A nanobody against a bacterial polyketide cyclase/dehydrase/lipid transport protein

The surface covered by this nanobody spanned strands, helices and loops of its target, a bacterial polyketide cyclase/dehydrase/lipid transport protein, and mixed aliphatic and aromatic side chains with polar and charged ones. All structures and binding changes described here were computed, not measured.

Target sequence: MATHEARTLQISIQRSWRDVYDYASIPENLPEWASGLTSALQRSGDEWLADSPAGKLRLRFAPPNKLGVLDHWVITETGEKVYIPLRVVANGENSEVTFTLFRLPGMDDEKFTADAAWVMRDLQKLKDVLEVQLIE

Starting nanobody: EVQLVESGGGLVQPGGSLTLSCAASGFTFSHQPMAWYRQAPGKKRELVAGILLFGLTSWMDSVKGRFTISRDNAKNSVYLQMNSLRAEDTAVYYCAAIPDHKTKKFYWGQGTLVTVSS

Co-folded model of the target and the binder:
Amino acid sequence: MATHEARTLQISIQRSWRDVYDYASIPENLPEWASGLTSALQRSGDEWLADSPAGKLRLRFAPPNKLGVLDHWVITETGEKVYIPLRVVANGENSEVTFTLFRLPGMDDEKFTADAAWVMRDLQKLKDVLEVQLIE
Amino acid sequence: EVQLVESGGGLVQPGGSLTLSCAASGFTFSHQPMAWYRQAPGKKRELVAGILLFGLTSWMDSVKGRFTISRDNAKNSVYLQMNSLRAEDTAVYYCAAIPDHKTKKFYWGQGTLVTVSS
């Protein structure tokens, strides 16, 4: 059994980890900081539906928890799916948000680097949204 | 300024193949989902295939297994390889992107005509 190459992407947010979790764990908030969605999420049973430039997506989110687990899964209309391992932990009185990025089969360095850059842009947006609330 | 320019359309016989290209400019291409749409005469524009983050793709059912979408970030281009073409595939094909998630504005190319006819 082989492991995939992995890269940990992270960002520090000047809010408590509970504040970060409470915002980021709500599926309806995802379009505010994550790119690639063109509509608000609509609940459909245990899943959520969203539009994207490439069609409709189904999303599943980890159940509510006390461990900072923000994991979710993105599923296309054709049944392709990807796991999004997103976590928040305390960093002093503030937070560290981490994303584990895996090199999927067939990904060259350019695609892997592009995915990392995309993730970092979304994490920066999450930070910006949460830290604006501090100023007020 | 965002621009998308399609090329590669033409007349082809049933069972034939074509490769469509879309050259993109005016935005950071490597960070954007891209899609191909088509519009047949008298019909609404419809999604054909899309390419998302993490290698995720989507397809309309009628083209699954016959069409392949790919991208080349060095050339700021996305491609649609169309095989086993049928008369029903006759349409104007458009490249599409949404470069800014805040505005959620679709940007379209001018389109390239594909005609599948004997």

Numbering runs sequentially along each chain and follows no antibody scheme. Each round mutated the parent, meaning the best design up to that point, and was compared with it.

In round 1, with Gly55Trp, the binder was predicted to grip the target worse. Gly55 in CDR2 had only grazed target Glu80 and Met107, and the mutant could not be placed reliably. The position may lack room for an indole or need glycine's flexible backbone.

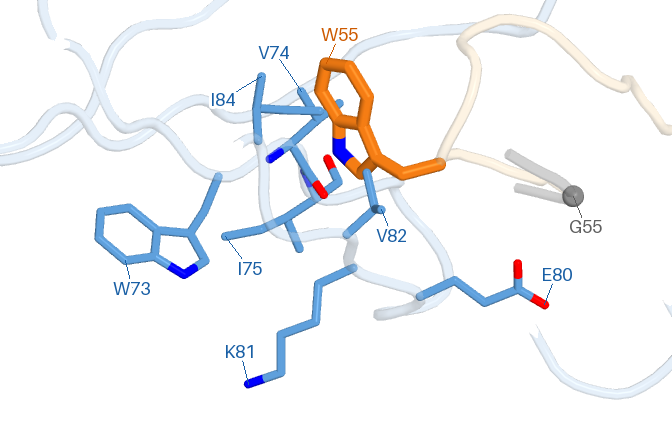
Gly55Trp overlaid on the parent's pose, with the old side chain gray, the new one orange and target residues, including Glu80 and Val82, blue. Here and below, any dashes link polar atoms that lie close in one sampled model; some don't hold up in repeat predictions, and the text doesn't count them.

In round 2, once His101Gln was made, binding was expected to stay about level with the parent. Both side chains at this CDR3 position rested against target Ser35, suggesting that one polar residue could replace the other. Binder Leu56 lost its contact with target Val74, and the parent was kept.

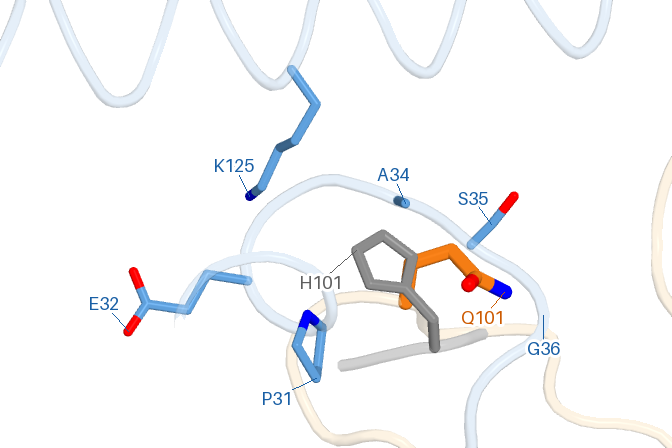
His101Gln beside target Ala34, Ser35 and Gly36.

In round 3, as a result of His101Phe, predicted affinity was neither appreciably gained nor lost. The new ring traded target Ser35 for Pro31, Glu32, Trp33, Ala34 and Lys125, and binder Lys102 no longer sat near the like charge of target Lys125. These apparently helpful changes did not explain the flat result, and the mutation was dropped.

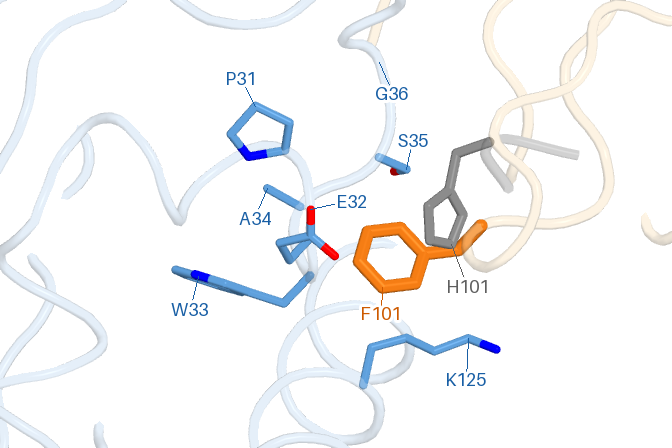
His101Phe with target Pro31, Trp33, Ser35 and Lys125.

In round 4, for the Thr57His variant, modelled affinity stayed roughly level. Thr57 in CDR2 had hydrogen bonded through its backbone to target Thr78 and Glu80, and through its side chain to Glu80. Histidine kept only the backbone bond to Glu80. New contacts from binder His31 to target Ala114 and binder Ala35 to target Ala54 may have compensated. The parent stood.

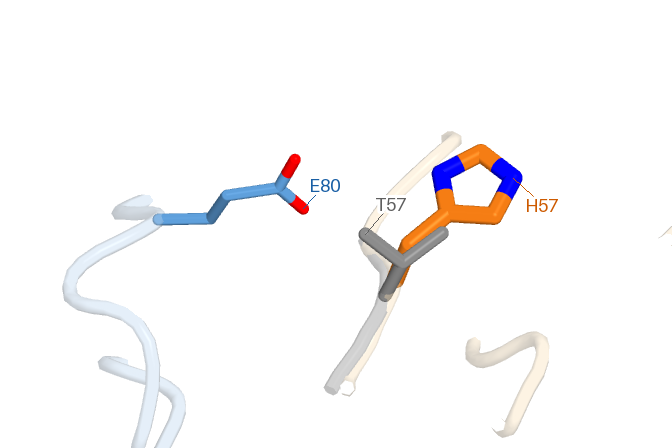
Thr57His next to target Glu80.

In round 5, the Trp59Thr mutant was predicted to bind much as the parent did. Trp59 in CDR2 had leaned on target Thr78, which threonine scarcely reached, so the large ring probably contributed little in this pose. The mutation was not retained.

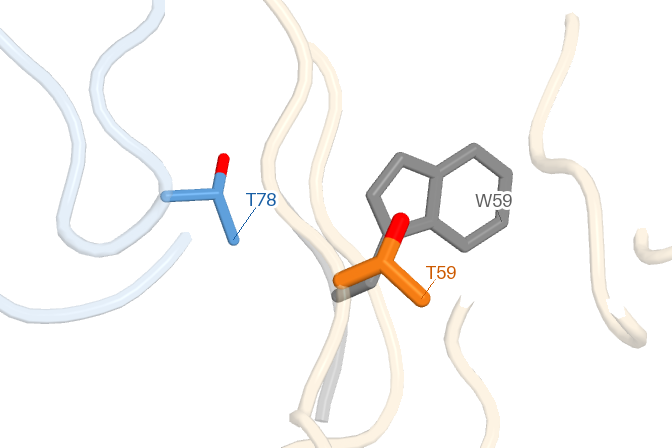
Trp59Thr next to target Thr78.

In round 6, introducing His31Thr + Phe106Ala gave about steady binding in the model. In CDR1, Thr31 preserved histidine's contacts with target Ala117 and Trp118 and replaced packing against Arg121 with hydrogen bonds. In CDR3, Ala106 gave up phenylalanine's contact with target Pro53. A gain may have offset a loss, or neither mattered much. The parent was unchanged.

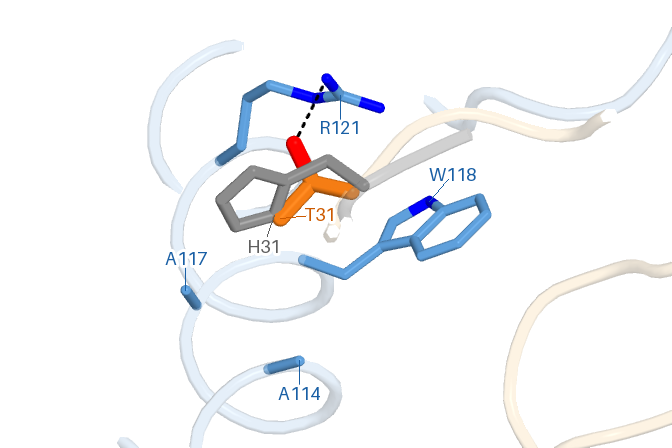
His31Thr among target Ala117, Trp118 and Arg121.

In round 7, with Leu52Thr + Phe54Leu, the binder's predicted grip was worse. In CDR2, Leu52 had touched target Ala54 and Leu57, while Phe54 had occupied a largely hydrophobic pocket formed by target Val82, Ile84, Phe99, Leu101, Asp115 and Val119. The variant's placement was uncertain. Reduced nonpolar packing was a plausible cause, but the two mutations could not be separated.

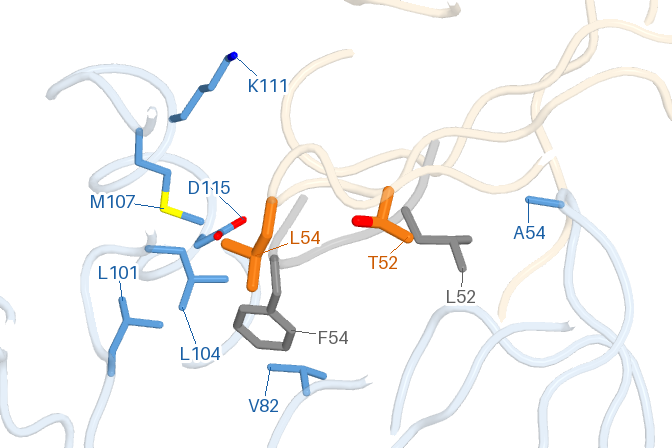
Leu52Thr + Phe54Leu overlaid on the parent's pose, near target Ala54, Val82, Leu101 and Asp115.

In round 8, once Gly50Tyr + Trp59Tyr were made, binding was expected to decrease. Binder Gly50 had just brushed target Ala54, and binder Trp59 had lain against target Thr78. No dependable complex emerged. Since position 59 had tolerated threonine, crowding at position 50 was the likelier explanation, though this pair could not establish it.

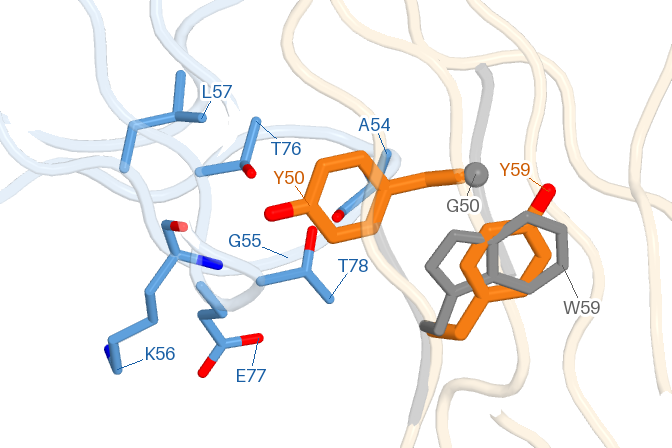
Gly50Tyr + Trp59Tyr overlaid on the parent's pose, near target Ala54, Thr76 and Thr78.

In round 9, as a result of Phe54Asp, predicted affinity was lost. The model could not settle on a binding mode. Aspartate presumably suited the pocket poorly, replacing the ring against target Ile84 and Phe99 with a charge that is costly to bury and would lie near target Asp115. The starting design remained the parent.

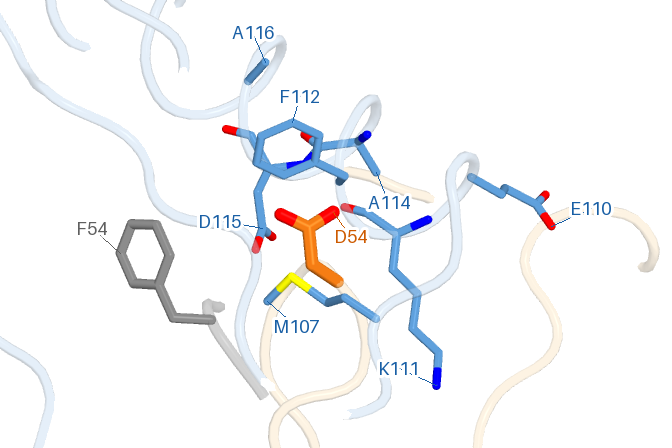
Phe54Asp overlaid on the parent's pose, near target Met107, Lys111 and Asp115.

In round 10, for the Phe54Tyr + His101Gln variant, computed affinity rose. Binder Tyr54 kept target Ile84, Phe99 and Val119, left Val82, Leu101 and Asp115, and gained Trp118 and a hydrogen bond to Asp122. Binder Gln101 met target Thr38 in place of Ser35. The pose shifted, and target Glu80 exchanged its hydrogen bonds with binder Thr57 for a salt bridge with framework Lys64. Because His101Gln alone had been neutral, tyrosine probably drove the gain by adding a polar bond to aromatic packing, although a joint effect remained possible. Both mutations were carried forward.

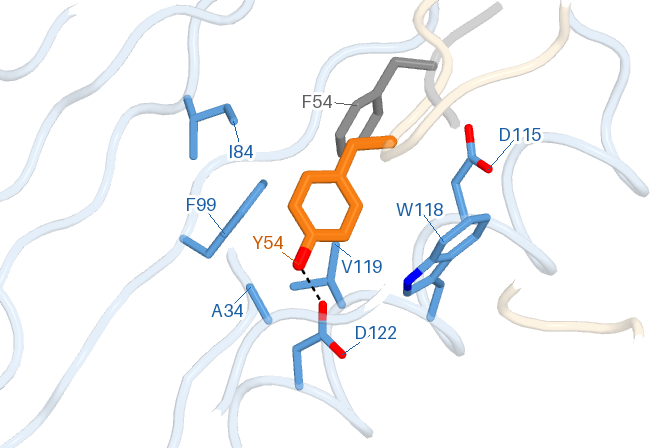
Phe54Tyr among target Ile84, Phe99, Trp118, Val119 and Asp122.

In round 11, the Leu53Arg + Tyr54Phe mutant was predicted to bind less avidly than the new parent. Binder Leu53 had contacted target Leu37 and Trp118. Arginine kept Trp118 and formed a salt bridge with target Asp122, while binder Phe54 resumed its former contacts. The pose moved again, breaking the bridge between binder Lys64 and target Glu80. The new charge pair apparently did not repay these losses, and both mutations were dropped.

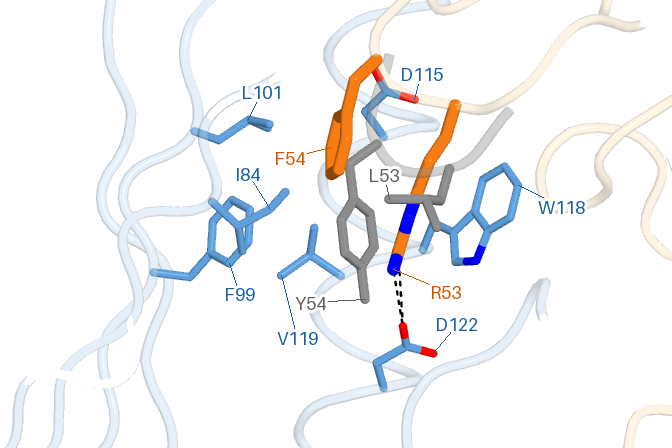
Leu53Arg + Tyr54Phe with target Phe99, Asp115, Trp118 and Asp122.

In round 12, introducing Ile98Leu gave far looser predicted binding. Ile98 in CDR3 had sat against target Pro53, and the mutant had no trustworthy placement. Isoleucine's branching near the backbone may support the loop's shape, but the contacts did not explain so large a loss.

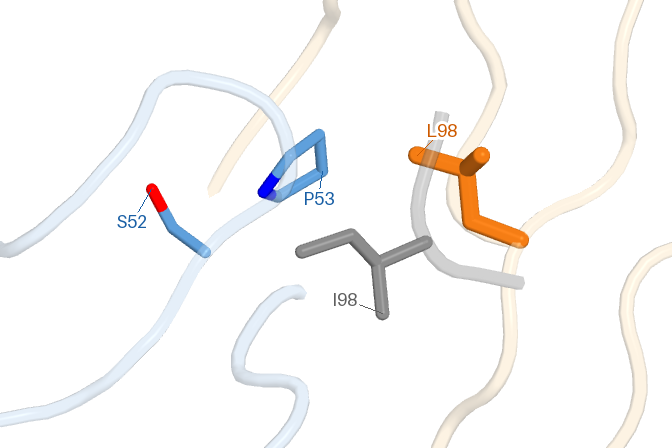
Ile98Leu beside target Ser52 and Pro53.

In round 13, with Leu53Lys, the binder was modelled as gripping far worse. Its position on the target was unresolved, but a charged amine would likely be a poor replacement for leucine against the nonpolar surfaces of target Leu37 and Trp118.

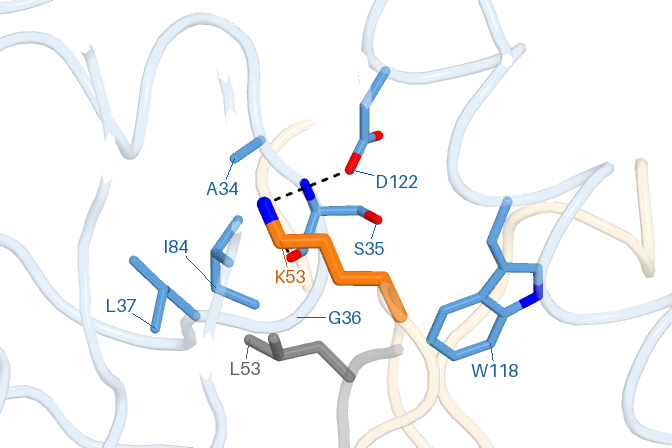
Leu53Lys with target Leu37, Trp118 and Asp122.

In round 14, once Gly50Tyr was made alone, binding was expected to decrease sharply. As in round 8, no reliable arrangement was found. Glycine's slight contact with target Ala54 suggested that its value lay in leaving space at the base of CDR2, which a phenol ring would crowd.

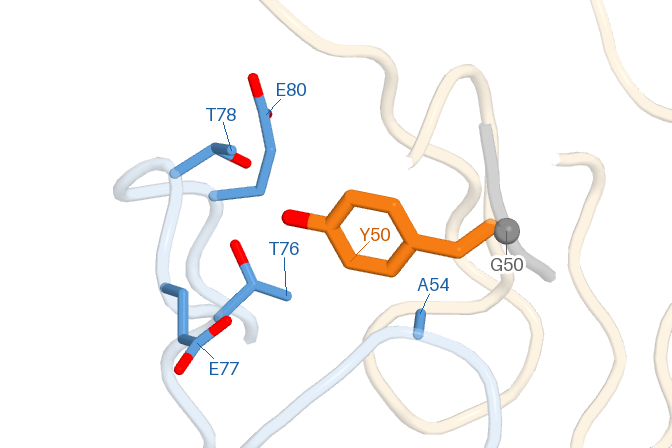
Gly50Tyr overlaid on the parent's pose, near target Ala54, Thr76 and Glu80.

In round 15, as a result of Tyr54Asp, much predicted affinity was lost. The mutant could not be positioned with confidence. Aspartate removed the ring that had met target Ile84, Phe99, Trp118 and Val119, and would probably repel Asp122, tyrosine's hydrogen bond partner. The round 10 design remained the parent.

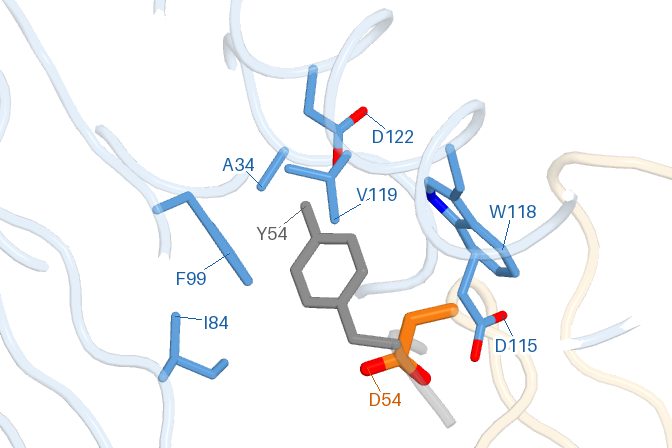
Tyr54Asp overlaid on the parent's pose, near target Ile84, Phe99, Trp118 and Asp122.

In round 16, for the Leu53Phe variant, modelled affinity rose. Phenylalanine retained target Leu37 and Trp118 and also reached Gly36, Leu57 and Val74. Binder Trp59 gained a backbone hydrogen bond to target Glu80, while binder Leu52 lost touch with target Ala54. The larger ring seemed to fill a hydrophobic recess more completely, consistent with the poorer showing of variants carrying lysine or arginine here. This became the parent.

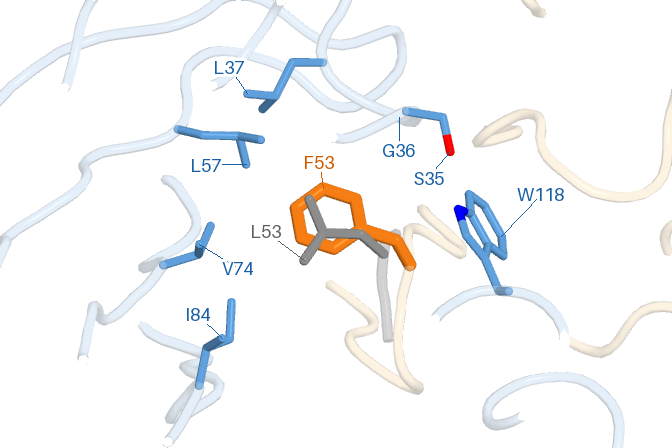
Leu53Phe among target Gly36, Leu37, Leu57, Val74 and Trp118.

In round 17, the Thr57Glu mutant was predicted to bind more avidly than the parent. Binder Thr57 by then made only glancing contact with target Thr76 and Glu80. Glutamate formed a salt bridge with target Lys111, and binder Ser58 gained a hydrogen bond to target Thr78. Length and negative charge together probably supplied what threonine, and histidine in the earlier pose, had not. The mutation was kept.

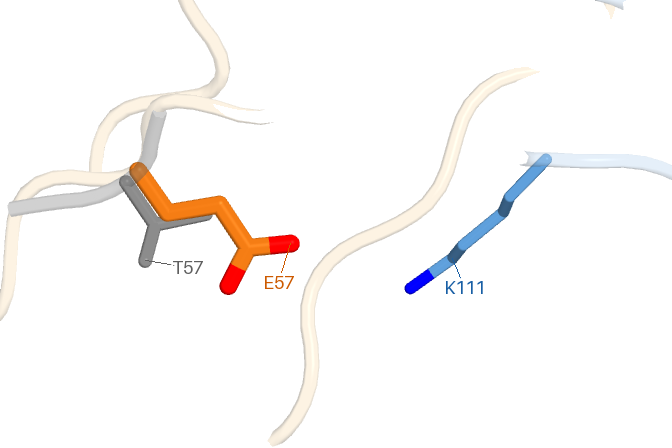
Thr57Glu next to target Lys111.

The best design overall carried Leu53Phe + Phe54Tyr + Thr57Glu + His101Gln. Its predicted binding was far better than the starting design's, and its interface was modelled with confidence.

Final nanobody: EVQLVESGGGLVQPGGSLTLSCAASGFTFSHQPMAWYRQAPGKKRELVAGILFYGLESWMDSVKGRFTISRDNAKNSVYLQMNSLRAEDTAVYYCAAIPDQKTKKFYWGQGTLVTVSS

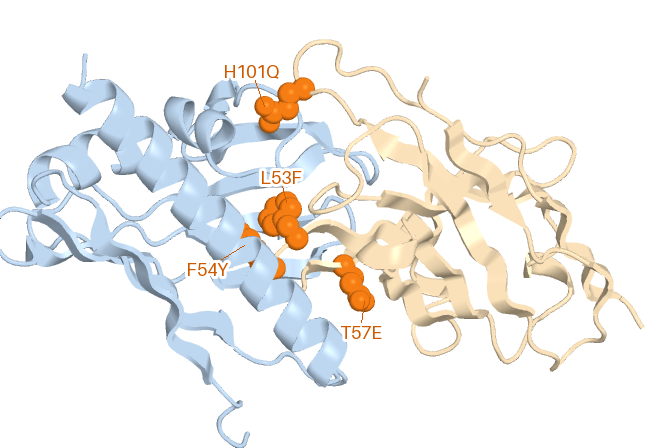
The whole final complex, with the target pale blue, the binder pale orange and side chains that differ from the start as orange spheres.

Overall, the predictions favored an interface centered on two CDR2 aromatics: phenylalanine at binder position 53, against target Leu37, Leu57, Val74 and Trp118, and tyrosine at 54, against target Ile84 and Phe99 and bonded to Asp122. Around them, they favored glutamate at 57 facing target Lys111, in a pose that paired binder Lys64 with target Glu80. They also favored keeping binder Gly50, Gly55 and Ile98, while positions 59 and 101 tolerated the single substitutions tried in the starting design. The changes to avoid, on these predictions, were bulky rings at binder positions 50 and 55, positive charge at 53, aspartate at 54, and even the conservative exchange to leucine at 98.